Fitting a nanobody to a charged helical face of a DUF7417 protein

How do you grip a surface where oil and charge lie side by side? Our target, a DUF7417 domain-containing protein, presents a mostly helical site with aromatic and aliphatic side chains set among several acids and an arginine. Covering the greasy parts releases water, which helps, but covering a charge without giving it a partner carries a cost. Our binder, a nanobody of 113 residues, has to manage both at once.

Here is the target: MTDSIEADEAPPKRHMTTLEACLICEGEKEADEATVLEAWAYLIRTGVVWSLQGFYGRTAADLIEGGTISRDGKVLV

And here is the starting nanobody: DVQLQASGGGSVQAGGSLRLSCVASQNISDFDSVGWYRQVPGSQRERVALIIQNVRIYAGSVEGRFTISRDNAKNSIYLQMNNLKPEDSAVYYCRARGEPEYWGQGTQVTVSS

Modelled complex:
Amino acid sequence: MTDSIEADEAPPKRHMTTLEACLICEGEKEADEATVLEAWAYLIRTGVVWSLQGFYGRTAADLIEGGTISRDGKVLV
Amino acid sequence: DVQLQASGGGSVQAGGSLRLSCVASQNISDFDSVGWYRQVPGSQRERVALIIQNVRIYAGSVEGRFTISRDNAKNSIYLQMNNLKPEDSAVYYCRARGEPEYWGQGTQVTVSS
Repeated sequence: MTDSIEADEAPPKRHMTTLEACLICEGEKEADEATVLEAWAYLIRTGVVWSLQGFYGRTAADLIEGGTISRDGKVLV
Repeated sequence: DVQLQASGGGSVQAGGSLRLSCVASQNISDFDSVGWYRQVPGSQRERVALIIQNVRIYAGSVEGRFTISRDNAKNSIYLQMNNLKPEDSAVYYCRARGEPEYWGQGTQVTVSS
């Protein structure tokens, strides 16, 4: 039984909820460096990062200005 | 009010090493991020290394050669600089960012060929 070729074109999105991303970004949930960056990227990509406490906006700005994460939420490093 | 005191700069030949230290007068564990920046006269200050939580972020030009760390018990931030190159010569500033942000006074690093 040969699988469909079409179904695997796009990689799945990170399986992260907004709550999980916030817990990782706040340090409440332990995660490796790559996962922490993806949590920040998720909050930037969804736009939620700008609606949360000031810590989120300040940190997101540092990550974007430093070229670590793009404005559309892609990890660049 | 938080004061940051940077030290450890100096003159070294290319290929050498230096370790920068930055001591804060209060707890650094509560800041959003801590980091090191550098500036040569006439240029914009650039980010060298940053710690956000457990994530260490480096400028591409220093990755693999520099290591940022912190010791919350000593309220200190460090930058271990290995395999130094003449283009690393600059005044290095530590930064603790929160509300408000604080900057160290700078420490000069000079790398000769």

We number each chain sequentially, without an antibody numbering scheme. All the structures and binding effects we discuss are computed, and it would take experiments to confirm them.

At the start, the binder's CDR2 loop covers the nonpolar patch, with I52 on target T59 and L63, and V55 on target E33, V36 and L37. Around it lie three salt bridges: binder D32 to target R58, binder R56 to target E33, and binder R97 to target D62. Each round modifies the best design so far and is compared with it.

We begin in CDR3 with R97L, and predicted affinity is about unchanged. The arginine pairs with target D62 and hydrogen-bonds to the backbone of target R58, but it also sits near that residue's positive charge. Perhaps attraction and repulsion roughly cancel, though the leucine variant cannot be placed reliably enough to tell. We keep the starting design.

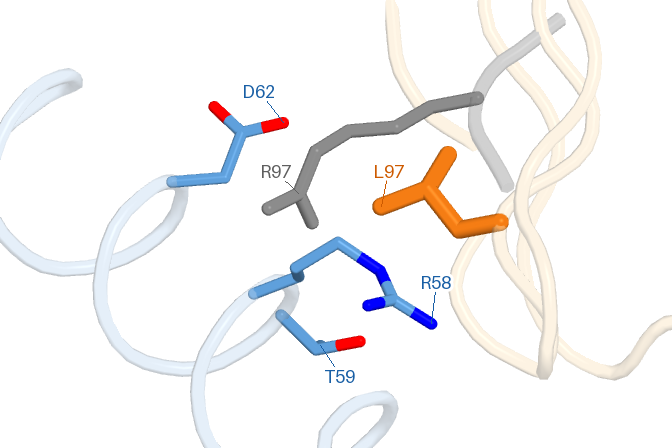
R97L beside target R58, T59 and D62, with the old side chain in gray, the new one in orange and target residues in blue. Only one of the repeated predictions is pictured each time, with dashes for its possible hydrogen bonds; the discussion ignores those that don't recur across predictions.

Round two combines V55A, R56K and I57L in CDR2 with R95L in CDR3, and is expected to reduce affinity. These substitutions trim the valine on the nonpolar patch, alter the partner of target E33, reshape the isoleucine on target T68 and remove a charge at the edge of target D62. With no dependable model of the complex, we cannot apportion the loss, and none is kept.

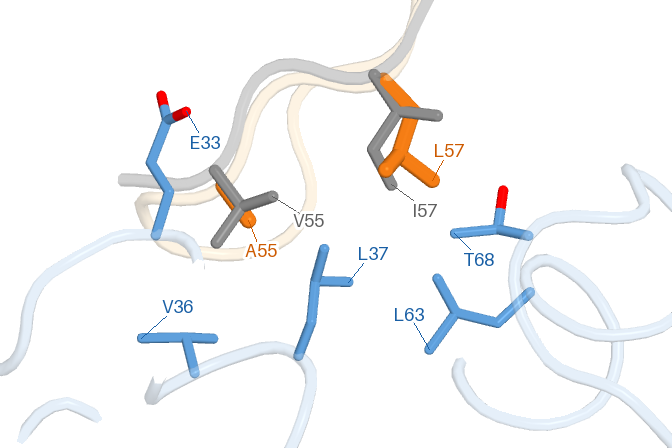
I57L and V55A, laid onto the earlier pose, with target E33, V36, L37, L63 and T68.

Round three takes just I57L and R95L. Predicted affinity is again lower, so this pair is enough to do harm. Leucine branches differently from isoleucine and cannot replace arginine's attraction to an acid, so either could matter. The binding geometry is uncertain, and we discard both.

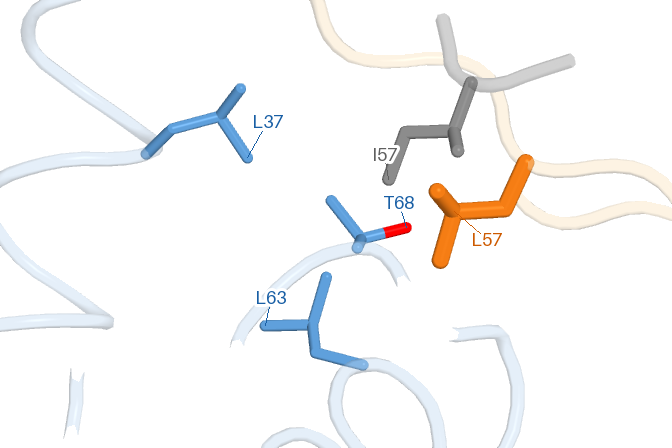
I57L near target L37, L63 and T68.

Next come Q53W and V55F in CDR2, which together are expected to reduce affinity. Binder Q53 hydrogen-bonds to target W40 and the backbone of I24 while resting on C25, and binder V55 already lies against a helix. Two large rings may cost those bonds and crowd the loop, although no clear pose emerges to check this. Neither stays.

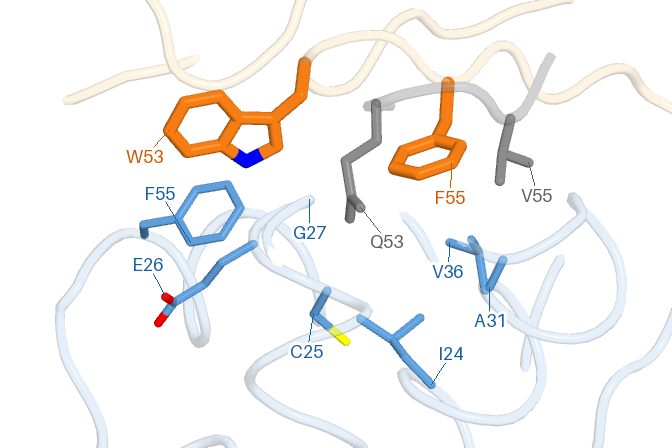
V55F and Q53W with target I24, C25, E26, G27, A31, V36 and F55.

Round five pairs D32Y in CDR1 with I57L, and predicted affinity comes out lower. The binder's aspartate lies on target F55 and pairs with target R58, a salt bridge that tyrosine cannot make. But the new arrangement is unresolved, and I57L could be responsible too. We still hold the starting design.

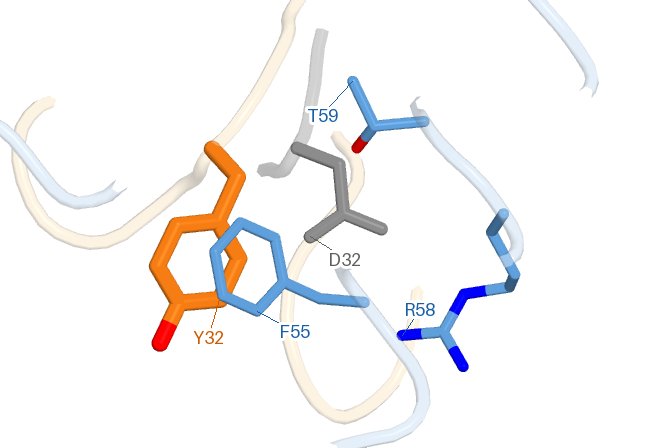
D32Y beside target F55, R58 and T59.

In round six we make R56A and Y58D in CDR2, and predicted affinity is much higher. Look at target E33. It loses its salt bridge to binder R56, whose replacement only grazes it. Where binder Y58 had no stable contact, D58 now makes a backbone hydrogen bond with E33, despite bringing two negative charges close together.

The rest of the loop changes its contacts too. Binder I52 gains target W40 and F55, and binder Q53 leaves target I24 and C25 for E26, while binder N54 loses its bond to the backbone of target A31. A plausible reading is that the loop settles more snugly onto the aromatic residues. We cannot credit either substitution alone, and both enter the best design so far.

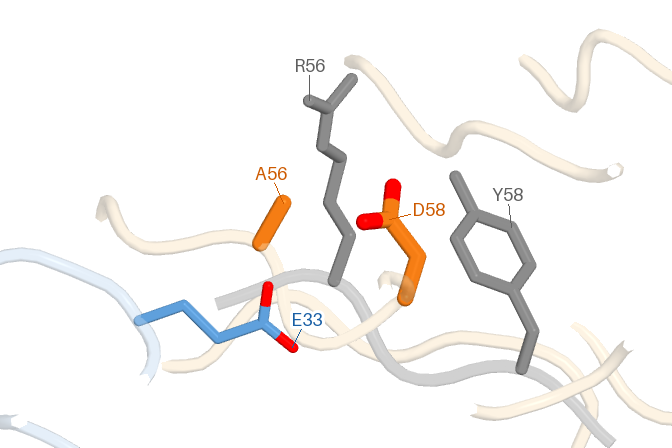
R56A and Y58D around target E33.

Now D32V, on its own, is expected to reduce affinity sharply. Valine might suit target F55, but it leaves target R58 without this acidic partner. Although the variant has no trustworthy pose, the result suggests that a nonpolar contact is a poor trade for the salt bridge. The aspartate stays.

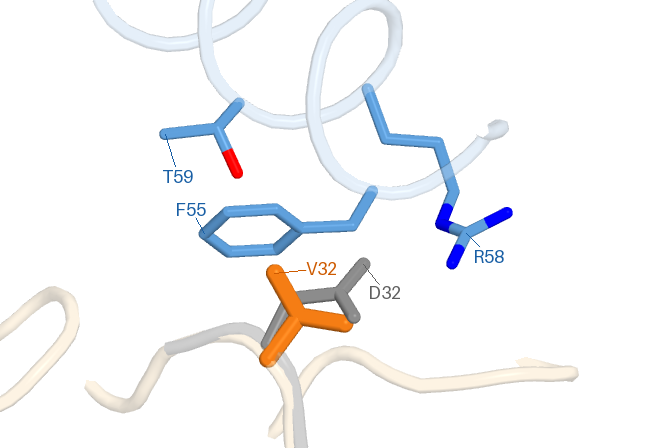
D32V, overlaid on the earlier pose, with target F55, R58 and T59.

One position along in CDR1, S33V gives a much lower predicted affinity. The serine only brushes target D62, so its contacts do not explain so large a loss, and the variant's placement is uncertain. This spot may need something small or polar. We retain serine.

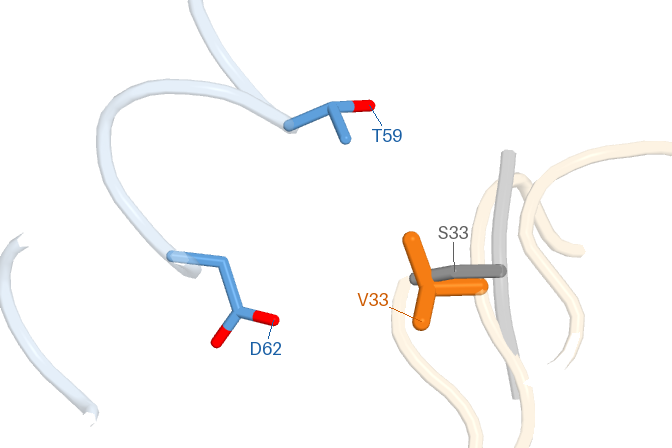
S33V near target T59 and D62.

Round nine tests V55A alone, and predicted affinity is far lower. In this design the binder's valine rests on target V36. Removing two methyl groups could loosen that contact, though we have no reliable structure to show it. The substitution is set aside.

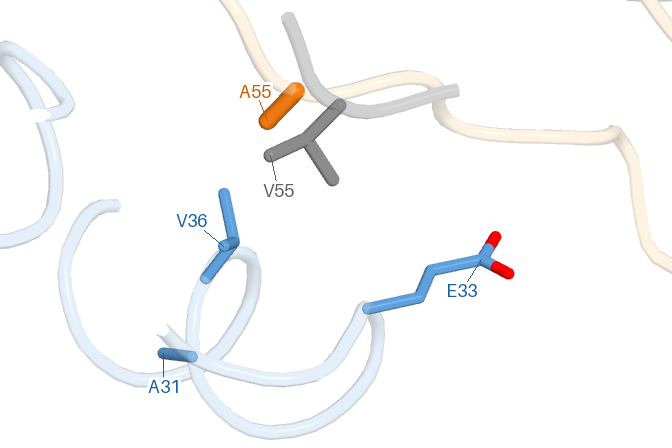
V55A with target A31, E33 and V36.

Round ten brings together I28V in CDR1, Q53K, V55A and R97L, and the combination is expected to enhance affinity. Binder residue 28 has no lasting target contact before or after. Binder K53 lies on target E26 and F55 as the glutamine did, now offering a positive charge near an acid. Binder A55 still reaches target V36, and binder L97 stays against target D62 without the salt bridge.

Notice that V55A, so costly a moment ago, is tolerated in this company. Its effect seems to depend on the other residues, and the contacts do not reveal which substitution supplies the gain. All four pass into the best design so far.

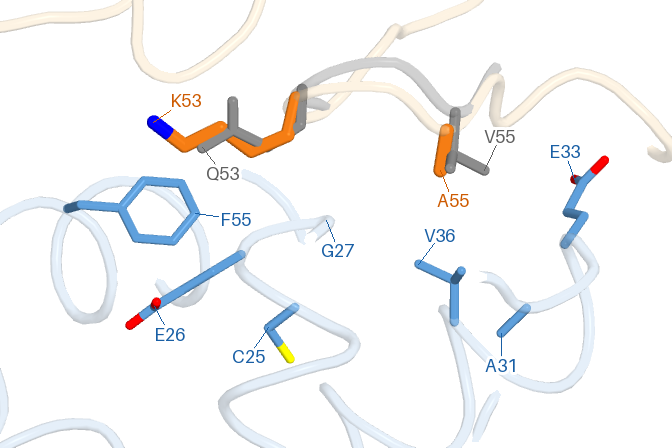
Q53K and V55A with target C25, E26, G27, A31, E33, V36 and F55.

With D32W and I52P, predicted affinity is much lower. Tryptophan removes the charge that pairs with target R58. Proline replaces an isoleucine touching target W40, F55, T59 and L63, and it constrains the backbone as well. Either could account for the loss, and no convincing complex is found, so both are dropped.

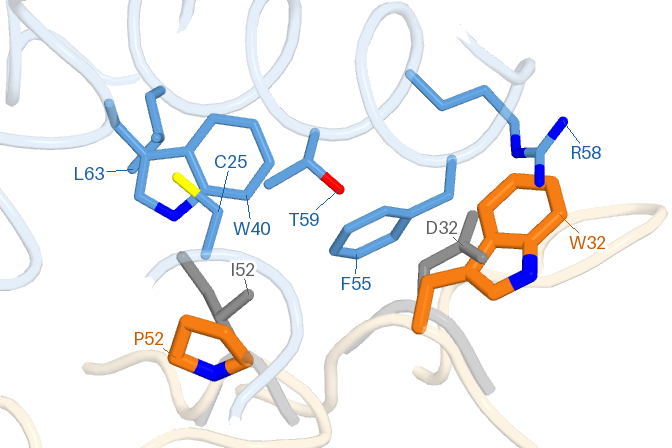
D32W and I52P, superimposed on the earlier pose, with target C25, W40, F55, R58, T59 and L63.

Round twelve, G98V in CDR3, is expected to reduce affinity. Glycine skims target R58, whereas valine finds no consistent contact. Elsewhere, binder I57 gains target V36, but the framework residue Y37 loses a hydrogen bond to target D62. A branched side chain may nudge the loop out of position. We keep glycine.

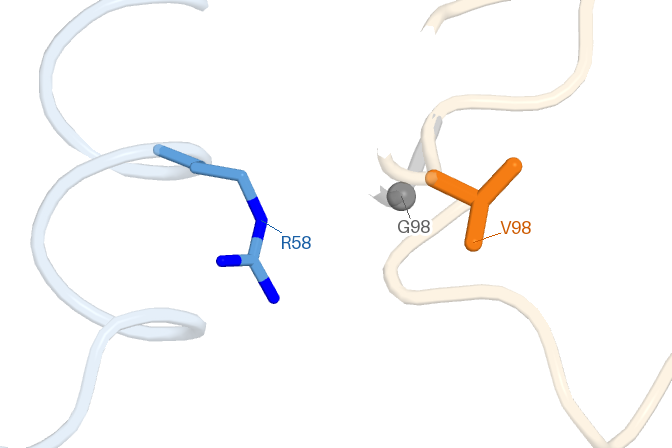
G98V beside target R58.

Then we try D32R and D58G, for which predicted affinity is far lower. The first sets a positive charge where the binder faces target R58. The second may loosen the backbone that bonds to target E33, even as it relieves a repulsion. Both explanations are tentative, since the variant's position is poorly defined, and neither substitution is retained.

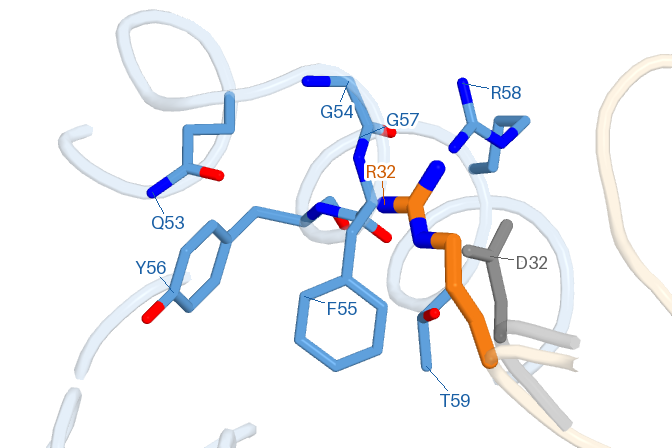
D32R, placed on the earlier pose, with target Q53 through T59.

G98E, in round fourteen, leaves predicted affinity essentially the same. You might hope for a salt bridge with target R58, but glutamate merely grazes it, as glycine did. New contacts from binder S33, Y37 and L50 to target T59, D62 and L63, respectively, bring no net benefit. Since glutamate is tolerated, size alone seems not to explain the valine result. The best design so far is unchanged.

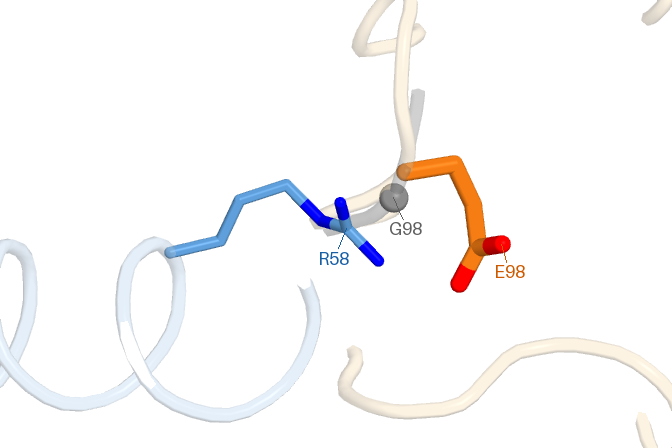
G98E beside target R58.

Back in CDR2, N54Y is expected to reduce affinity. The asparagine makes only a glancing contact with target G27, while tyrosine spreads over target E26, G27 and F55. Binder I57 also gains target V36. However, binder K53 loses target E26, and binder Y37 loses its hydrogen bond to target D62. The ring seems to displace contacts worth more than those it adds, so we keep asparagine.

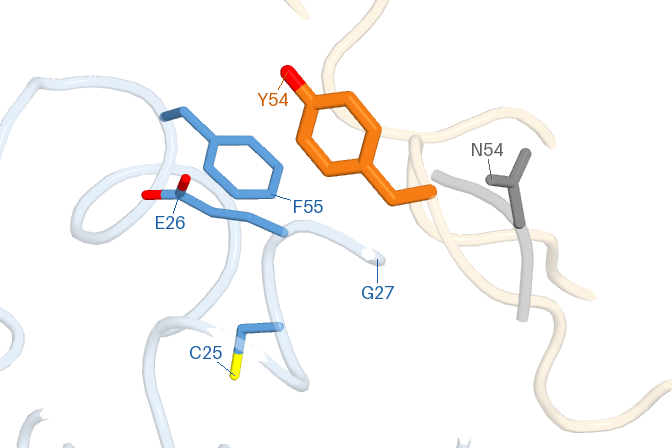
N54Y with target C25, E26, G27 and F55.

Round sixteen introduces I57H and R95H, and predicted affinity is much lower. By now binder I57 rests on target E33 and L37, and binder R95 forms a salt bridge with target D62. Histidine is more polar than isoleucine and, unlike arginine, mostly neutral, so it may serve neither role. The modelled complex is too uncertain to say more, and we leave both out.

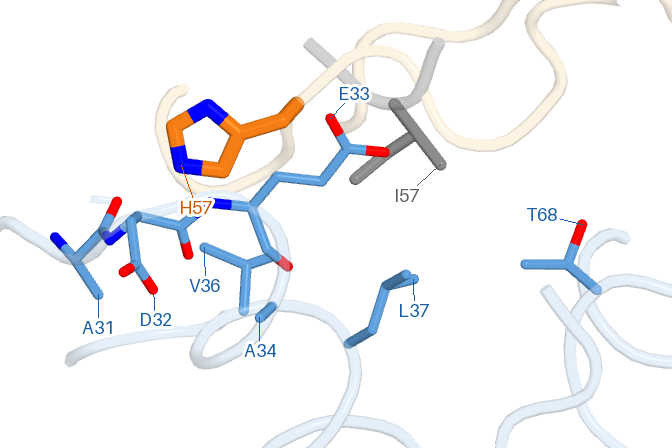
I57H, laid over the earlier pose, with target A31 through A34, V36, L37 and T68.

R95N changes just one of those positions and is expected to reduce affinity. The salt bridge to target D62 disappears, and the short, neutral asparagine holds no regular contact. A new contact between binder R47 and target G66 does not make up for it. That argues for a long, positive side chain, and arginine stays.

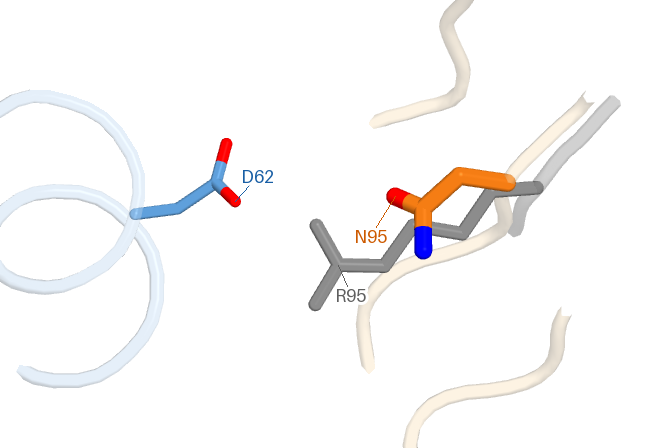
R95N near target D62.

For I52V, predicted affinity is lower. Valine still meets target W40, F55 and T59 but no longer reaches L63, and binder I57 loses its contact with target E33. A single carbon apparently matters in filling this space, so we keep isoleucine.

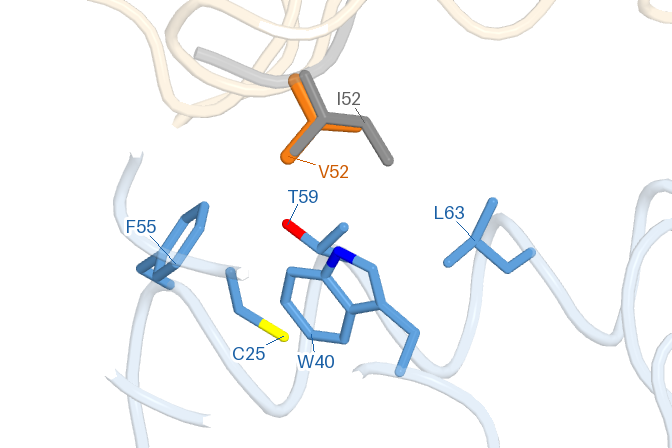
I52V among target C25, W40, F55, T59 and L63.

Round nineteen, L50F in CDR2, is expected to enhance affinity. The leucine only skirts target D62 and L63, whereas phenylalanine sits against L63. The larger ring probably closes a gap over a nonpolar partner, and we keep it.

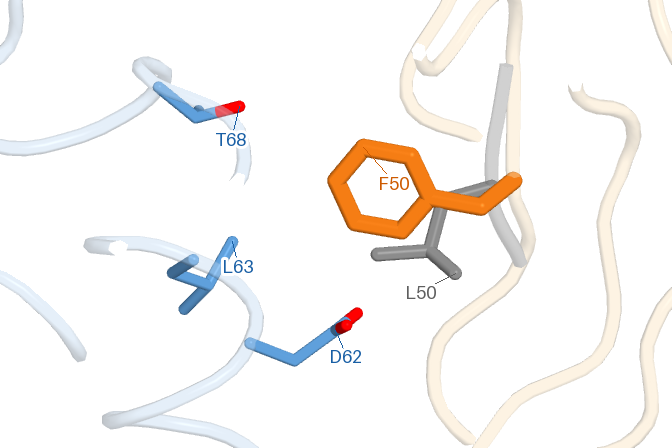
L50F with target D62, L63 and T68.

That gives us the best design overall, carrying I28V, L50F, Q53K, V55A, R56A, Y58D and R97L. Its interface is modelled with confidence, and its predicted affinity is much higher than at the start.

Here is its sequence: DVQLQASGGGSVQAGGSLRLSCVASQNVSDFDSVGWYRQVPGSQRERVAFIIKNAAIDAGSVEGRFTISRDNAKNSIYLQMNNLKPEDSAVYYCRALGEPEYWGQGTQVTVSS

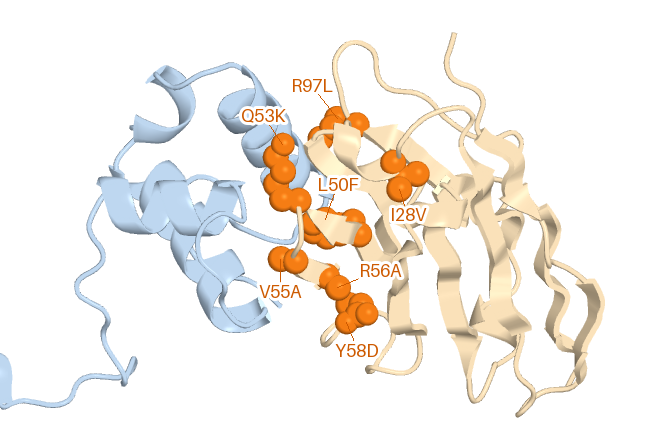
The whole final complex, with the target in pale blue, the binder in pale orange and the side chains that differ from the start as orange spheres.

So what does this target want? The predictions favor a closely fitted nonpolar center, with isoleucine at binder position 52 spanning target W40, F55, T59 and L63, and phenylalanine at 50 against target L63. Binder I57 covers target E33 and L37, and A55 meets target V36, though that alanine is favored only alongside its companion substitutions.

Around this center, they favor acids facing target R58, namely binder D32 and E99, and arginines facing target D62, namely binder R95 and the framework's R47. Target E33 is held through backbone hydrogen bonds with binder D58 and A59, while binder K53 lies over target E26 and F55. The salt bridges from binder positions 56 and 97 appear dispensable.

The predictions discourage removing the charge at binder 32 or 95, shortening 52, placing valine at 33 or 98, and adding a tyrosine at 54. Here, extra bulk looks useful when it fills a gap over a nonpolar residue and leaves the neighboring contacts in place.